# Designing a minibinder against a bacterial TusC homolog

The target is a TusC homolog from bacteria.

Target sequence: MKKIAFVFHSPPHATSAGREGLDAVLAASAYSDDLAVFFVGEGVLQLVSGQDPKAILSRDYISTFKLLDLYEIESCYVCEQSLAEWGLTSEALLIDVSPLSPQAIGAMWQSFDHIVTF

Starting binder sequence: GPERFSARIRAEDDDGDPFEITITAENAREMFDRIAEFFLAGNDAERRTLREHVRALKEYLRSQ

In silico complex, binder last:
């Protein structure tokens, strides 16, 4: 079974990349547990609440990432350096993700067969 | 002809009274997606029940 890393590096609300990436993770999870999700760079902002008033009118985009828990996707990681650059801690995020250093993330990515970015 | 799947979902209304709905789909993959849509629509459902359906759908899809 191919091991796939789903990497979120785009900021929320400026593009549909976050929504597309989540849809891809959920779709892949139907067929395999050999996947992991990473939030790096500006992608860490996908997990911060209350950013865009327009999201309230259609659907809270941050609550969309709560589907990772419902669908039992446990390998979720966030870059701690990126969090620090935005003045955030992992405890401030809306979902449980495991903080890792950039070096640990890079090492983990070497064990994956495919890396897909959003 | 399309295959039909149904999922009975237990939920509570605003007064805390239990109710049950059934969502349907033409195939297991569509049902997998519709469970996500139901959750995102803000419906209060027992998370245990939803997880059980998701697990069953994963098992079915992986057996195909």

All structures and changes in binding described here come from prediction, not measurement.

## R62F

Problem: Binder R62, on helix 2, hydrogen-bonds to the target backbone at S29 and A30, rests against A30, Y31 and S32, and forms a salt bridge with D33. Can phenylalanine take its place?

Solution: The candidate ranks far worse than the starting design, our baseline, and cannot be placed reliably on the target. Phenylalanine has neither charge nor side-chain hydrogen-bond donors, which this site probably needs.

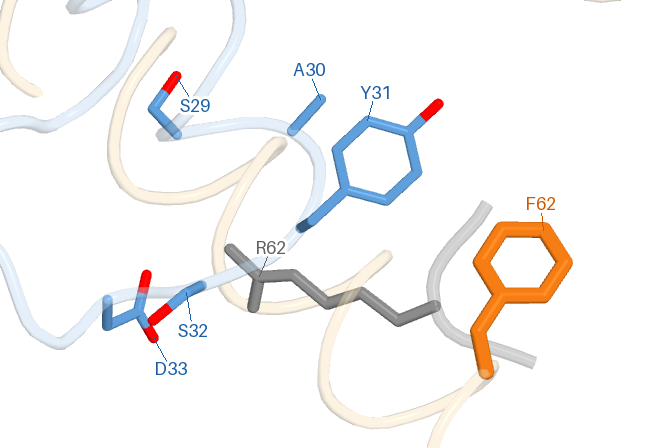
R62F, overlaid on the baseline pose beside target S29 to D33, with the old side chain gray, the new one orange and target residues blue. In every panel, a dashed line is a polar contact in that particular model; a bond that most other predictions lack is treated as absent in the text.

## R62H

Problem: Histidine offers a ring that can hydrogen-bond. How does it fare in R62's place, facing target S29 to D33?

Solution: It ranks worse, with an uncertain binding pose. Shorter and mostly neutral, histidine is unlikely to reach the backbone and pair with D33 as arginine does.

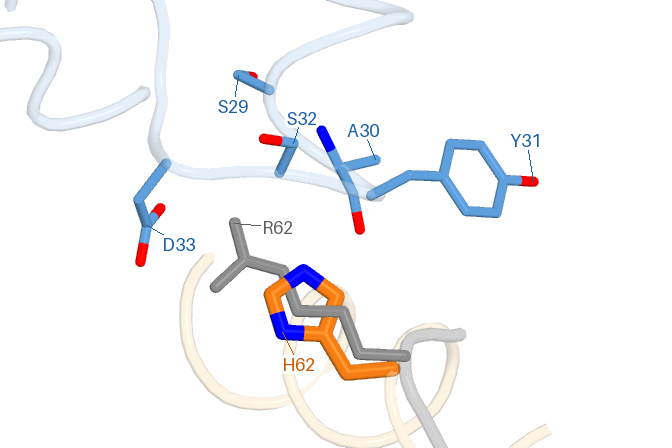
R62H beside target S29 to D33.

## R47E + R62F

Problem: Binder R47, on helix 2, forms a salt bridge with target D69, as R62 does with D33. What if R47 turns acidic while R62 turns aromatic?

Solution: The predicted loss is large, and no dependable pose emerges. Glutamate might repel D69, but R62F alone already ranks far lower, so the effect of R47E is unknown.

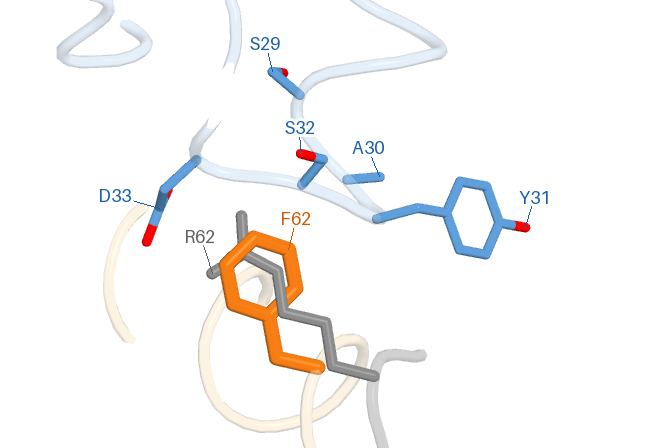
R62F beside target S29 to D33.

## A36T + R55L

Problem: On binder helix 1, A36 touches target L67 and Y71, and its backbone hydrogen-bonds to Y71. On helix 2, R55 forms a salt bridge with target E72. Do threonine and leucine suit these spots?

Solution: The pair ranks lower, and its placement is unclear. Threonine may crowd a tight spot, and leucine cannot form the salt bridge. Either could be responsible.

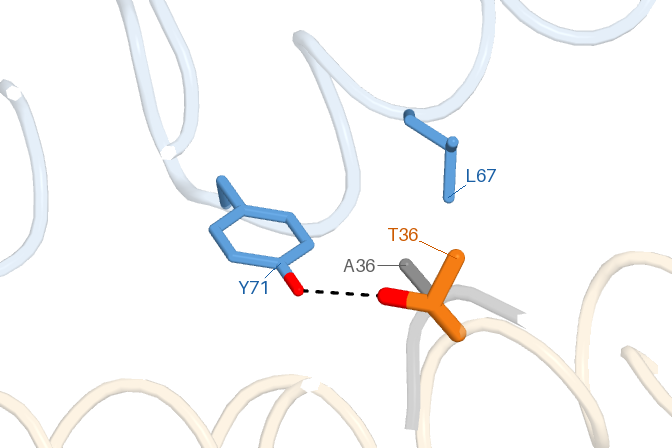
A36T near target L67 and Y71.

## R62M

Problem: Methionine is long and flexible, like arginine. Is that enough for R62's site at target S29 to D33?

Solution: The result is a predicted loss, without a trustworthy pose. Reach alone seems insufficient when the charged, hydrogen-bonding tip is missing.

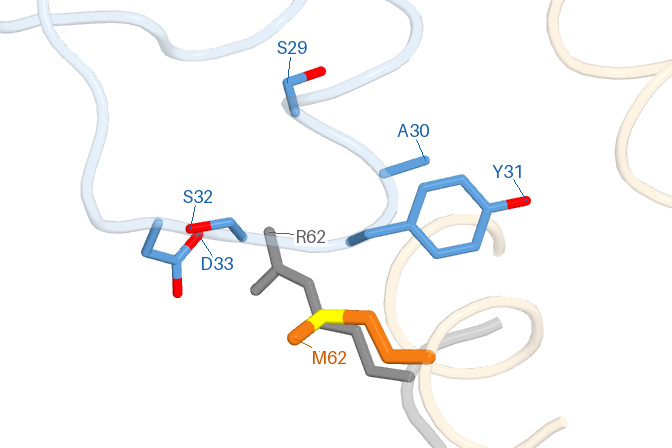
R62M beside target S29 to D33.

## F39Y + R62Q

Problem: Binder F39, on helix 1, lies against target K66, L67 and L70. What happens if it gains a hydroxyl while R62, the partner of target D33, becomes glutamine?

Solution: The ranking is about level, and the baseline stays. Y39 keeps K66 and L70, leaves L67 and hydrogen-bonds to target D69. Q62 retains only a bond to the target's A30 backbone. The two effects may cancel.

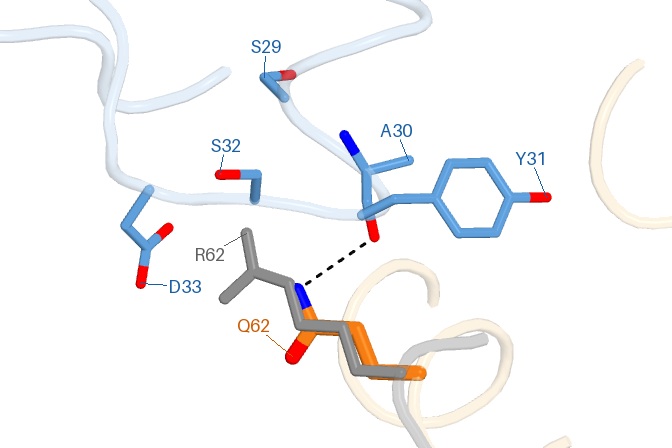
R62Q beside target S29 to D33.

## R51L + K58H

Problem: On binder helix 2, R51 forms a salt bridge with target D69 and touches E72. K58 touches target S29 and hydrogen-bonds to the Y71 backbone. Can leucine and histidine stand in?

Solution: This candidate ranks far lower and has no reliable pose. Both long, positive side chains are gone from an acidic neighborhood, a plausible cause, though their shares cannot be separated.

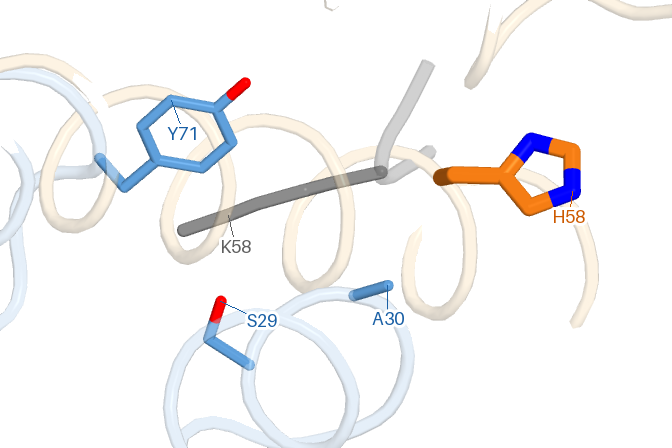
K58H, overlaid on the baseline pose near target S29, A30 and Y71.

## F39Y

Problem: Binder F39 contacts target K66, L67 and L70. What does tyrosine do here with R62 left intact?

Solution: It ranks better, and F39Y enters the baseline. The ring gives up L67 but stays against K66 and L70, while the hydroxyl bonds to target D69. That bond likely explains the predicted gain, which also suggests that R62Q carries a cost in the earlier pairing.

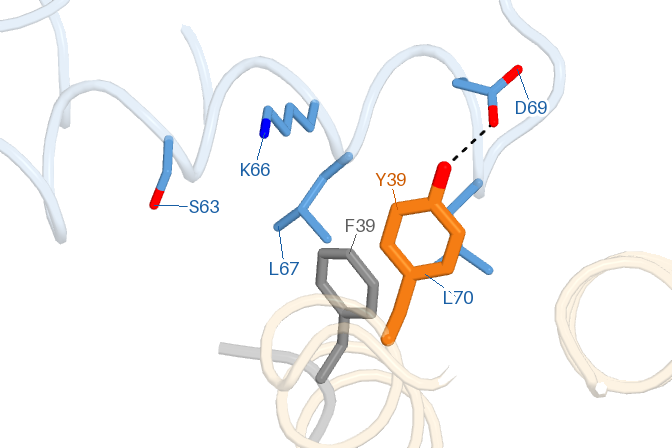
F39Y among target S63, K66, L67, D69 and L70.

## L61V

Problem: Binder L61, on helix 2, leans on target Y31. Does a smaller side chain make a difference?

Solution: The ranking is essentially unchanged, so the baseline keeps leucine. Valine still reaches Y31, suggesting that a modest hydrophobic contact suffices.

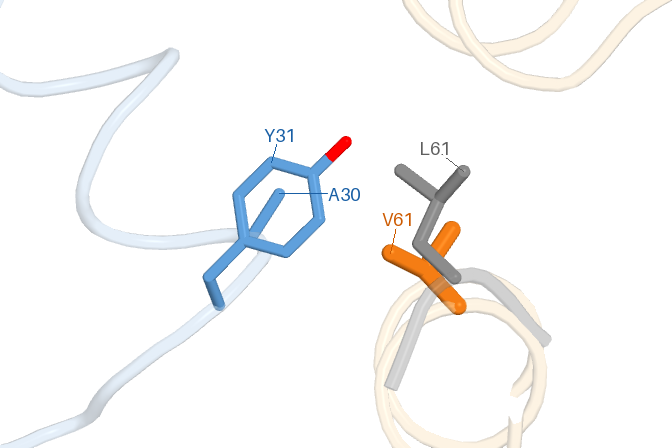
L61V near target A30 and Y31.

## A36G + R62Q

Problem: In the current baseline, binder A36 touches target L67, and R62 still engages S29 to D33. How do glycine and glutamine fare together?

Solution: They rank far worse. The backbones of binder G36 and F32 gain hydrogen bonds to target Y71, but G36 loses L67 and Q62 merely touches Y31. Binder I35, Y39 and K58 lose contact with target L70, K66 and A30, respectively. Glycine may loosen helix 1, compounding the loss of arginine's bonds.

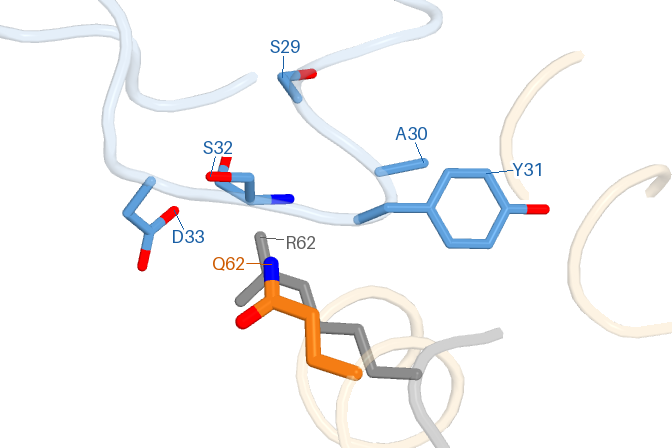
R62Q beside target S29 to D33.

## Y39L + L40I

Problem: Binder Y39 touches target K66 and L70 and bonds to D69, while its neighbor L40 sits against target T64 and L67. Will leucine and isoleucine serve?

Solution: A large predicted loss follows, with the pose in doubt. Leucine lacks the ring and hydroxyl, and isoleucine's branching near the backbone may fit poorly. Neither mutation is tested alone.

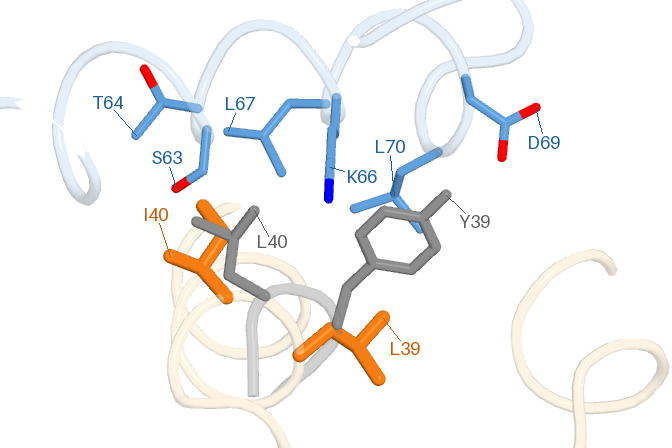
Y39L + L40I, overlaid on the baseline pose near target T64, K66, L67, D69 and L70.

## R51H + R62K

Problem: Binder R51 pairs with target D69 and touches L70 and E72. R62 pairs with target D33 and bonds to the S29 and A30 backbone. Are histidine and lysine close enough substitutes?

Solution: The candidate ranks far lower. H51 keeps L70 and E72 but trades its salt bridge for a bond to the D69 backbone, while binder R47 picks up a bridge to D69. K62 holds D33 and touches Y31, yet makes no backbone bonds. Charge pairing alone apparently cannot replace these arginines.

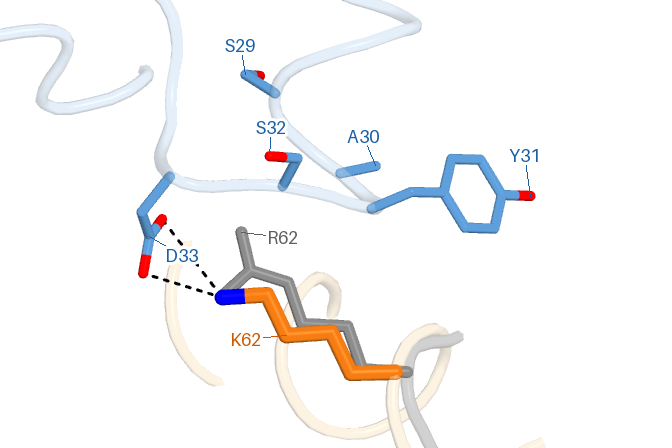
R62K beside target S29 to D33.

## R51H + K58M

Problem: Binder R51 pairs with target D69. K58 lies along target S29, A30 and Y71 and bonds to the Y71 backbone. What do histidine and methionine do here?

Solution: They bring a large predicted loss and no convincing placement. Methionine cannot donate lysine's hydrogen bond, but R51H also appears in the previous low-ranking pair, so K58M cannot be singled out.

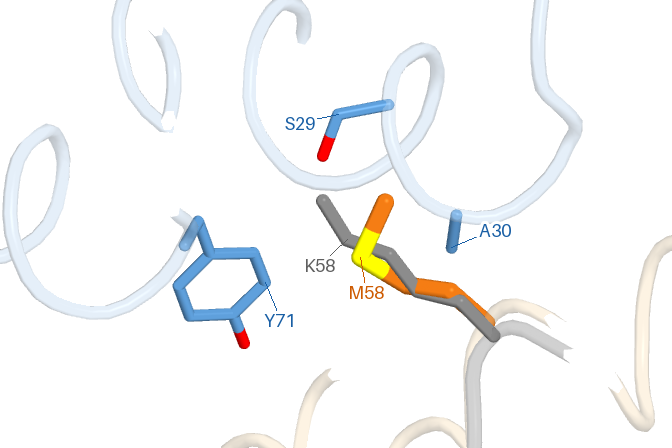
K58M near target S29, A30 and Y71.

## I35N + R62M

Problem: Binder I35, on helix 1, touches target L70, and R62 engages S29 to D33. What if the first becomes polar and the second nonpolar?

Solution: The pair ranks far worse, and its pose is unresolved. R62M alone ranks lower against the earlier baseline, and asparagine beside a leucine may add to the cost.

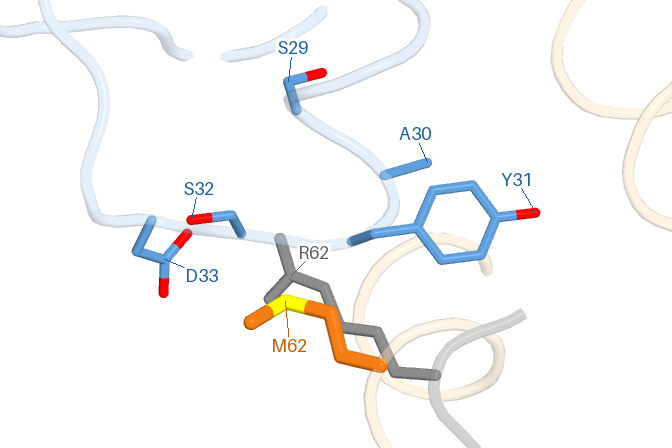
R62M beside target S29 to D33.

## L40H + L61G

Problem: Binder L40 contacts target T64 and L67, and binder L61 contacts target Y31. Can histidine and glycine replace these leucines?

Solution: The predicted loss is large, and the binder cannot be positioned with confidence. Histidine brings polarity next to L67, while glycine removes the side chain facing Y31 and may weaken helix 2. Either or both could matter.

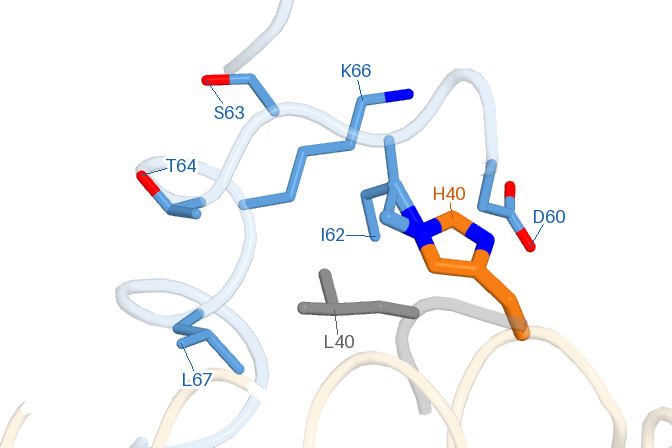
L40H near target D60, I62, S63, T64, K66 and L67.

## A41E + A45S

Problem: Binder A41, on helix 1, and A45, on helix 2, make no lasting contact with the target. Does making them polar matter?

Solution: The candidate ranks higher, and both mutations join the baseline. Neither new residue touches the target consistently, and binder Y39 loses its contact with target K66. The contacts do not explain this predicted gain.

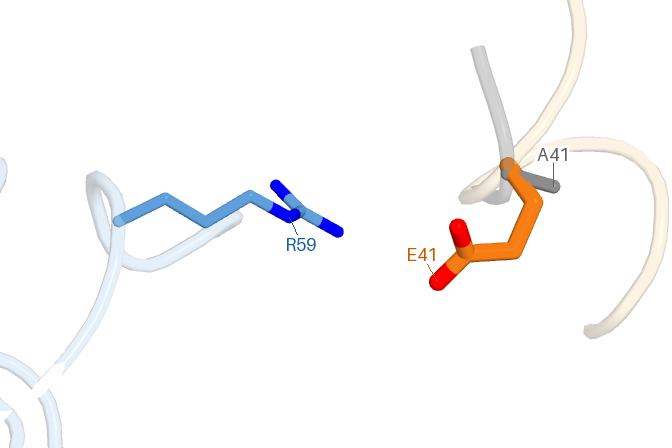
A41E with target R59.

## L61I + R62K

Problem: Binder L61 touches target Y31, and R62 bonds to the target's S29 and A30 backbone and to D33. How do two conservative swaps fare?

Solution: They rank worse. I61 keeps Y31, while K62 touches A30 and Y31 and pairs with D33. Since valine is tolerated at 61, the missing backbone bonds at 62 are the likelier cause.

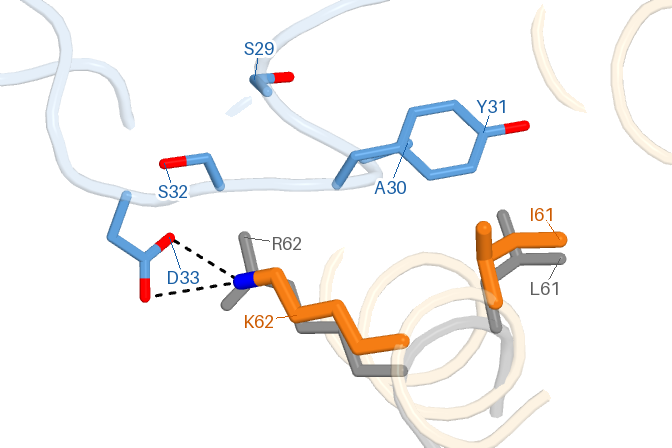
L61I + R62K beside target S29 to D33.

## V54Y + R55K

Problem: On binder helix 2, V54 nestles against target L70 and Y71, and R55 pairs with target E72. What comes of a larger ring and a shorter base?

Solution: The ranking falls far lower. Y54 keeps L70 and Y71 and bonds to target S29, but K55 only grazes E72. Binder R51 and R62 gain bonds to the target backbone at D69 and S32, while binder F32, R51 and K58 lose contact with target Y71, L70 and S29, respectively. Crowding by tyrosine and the lost salt bridge may outweigh the new bonds.

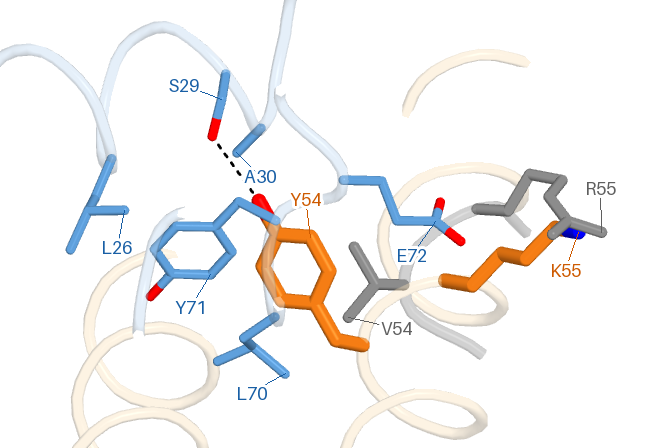
V54Y + R55K among target L26, S29, A30, L70, Y71 and E72.

## R29K + I35F

Problem: On binder helix 1, R29 has no persistent target contact in this baseline, and I35 touches target L70. What do lysine and phenylalanine change?

Solution: The pair ranks better and becomes the baseline. K29 makes no consistent contact and F35 only brushes L70, but binder Y39 regains target K66, and binder K58 gains a hydrogen bond to target S29. A subtle repositioning may be responsible, though neither mutation can be credited alone.

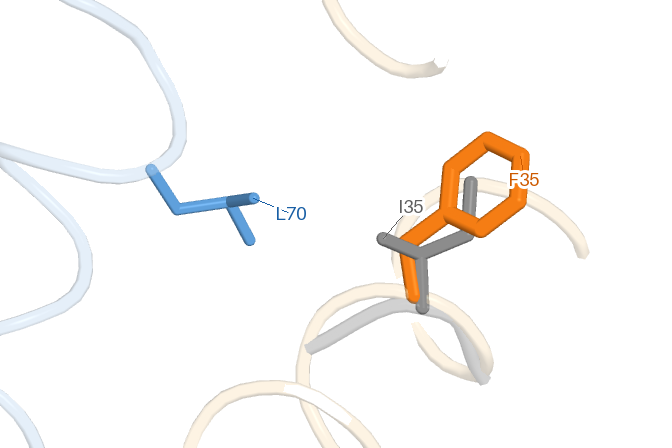
I35F near target L70.

## What this target wants

The best design carries R29K + I35F + F39Y + A41E + A45S. It ranks far better than the start, and its interface is predicted with confidence.

Final binder sequence: GPERFSARIRAEDDDGDPFEITITAENAKEMFDRFAEFYLEGNDSERRTLREHVRALKEYLRSQ

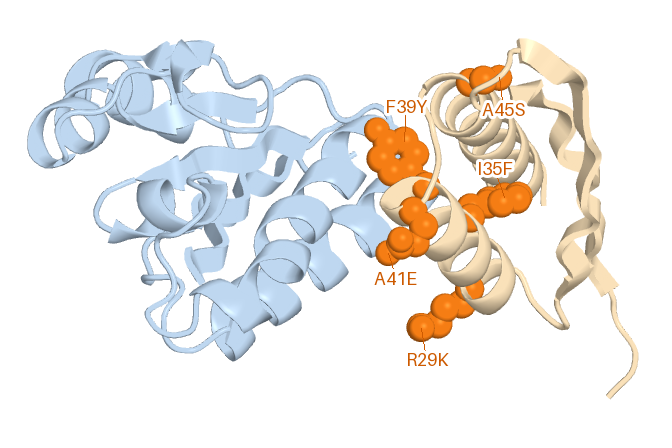
The final complex, with the target pale blue, the binder pale orange and side chains that differ from the start as orange spheres.

The predictions favor a hydrophobic center: binder F32 against target A30 and Y71, small A36 against L67, L40 against T64 and L67, and compact V54 against L70 and Y71. Binder position 61 accepts leucine or valine against target Y31. At binder 39 they favor tyrosine, whose ring meets target K66 and L70 while its hydroxyl bonds to D69.

Around that center, they favor long, positive side chains. Binder R62 has the clearest support, pairing with target D33 while bonding to the S29 and A30 backbone. Binder R51 pairs with target D69, R55 pairs with E72, and K58 bonds to S29 and the Y71 backbone. The evidence for these, and for binder 36, 40 and 54, comes from paired mutations, while F32 is never varied.

The predictions disfavor replacing R62 and, less certainly, shortening or neutralizing the other basic contacts, adding bulk at 54, or putting glycine at 36 or 61. Positions with little or no target contact can also bring predicted gains, for reasons that remain unclear.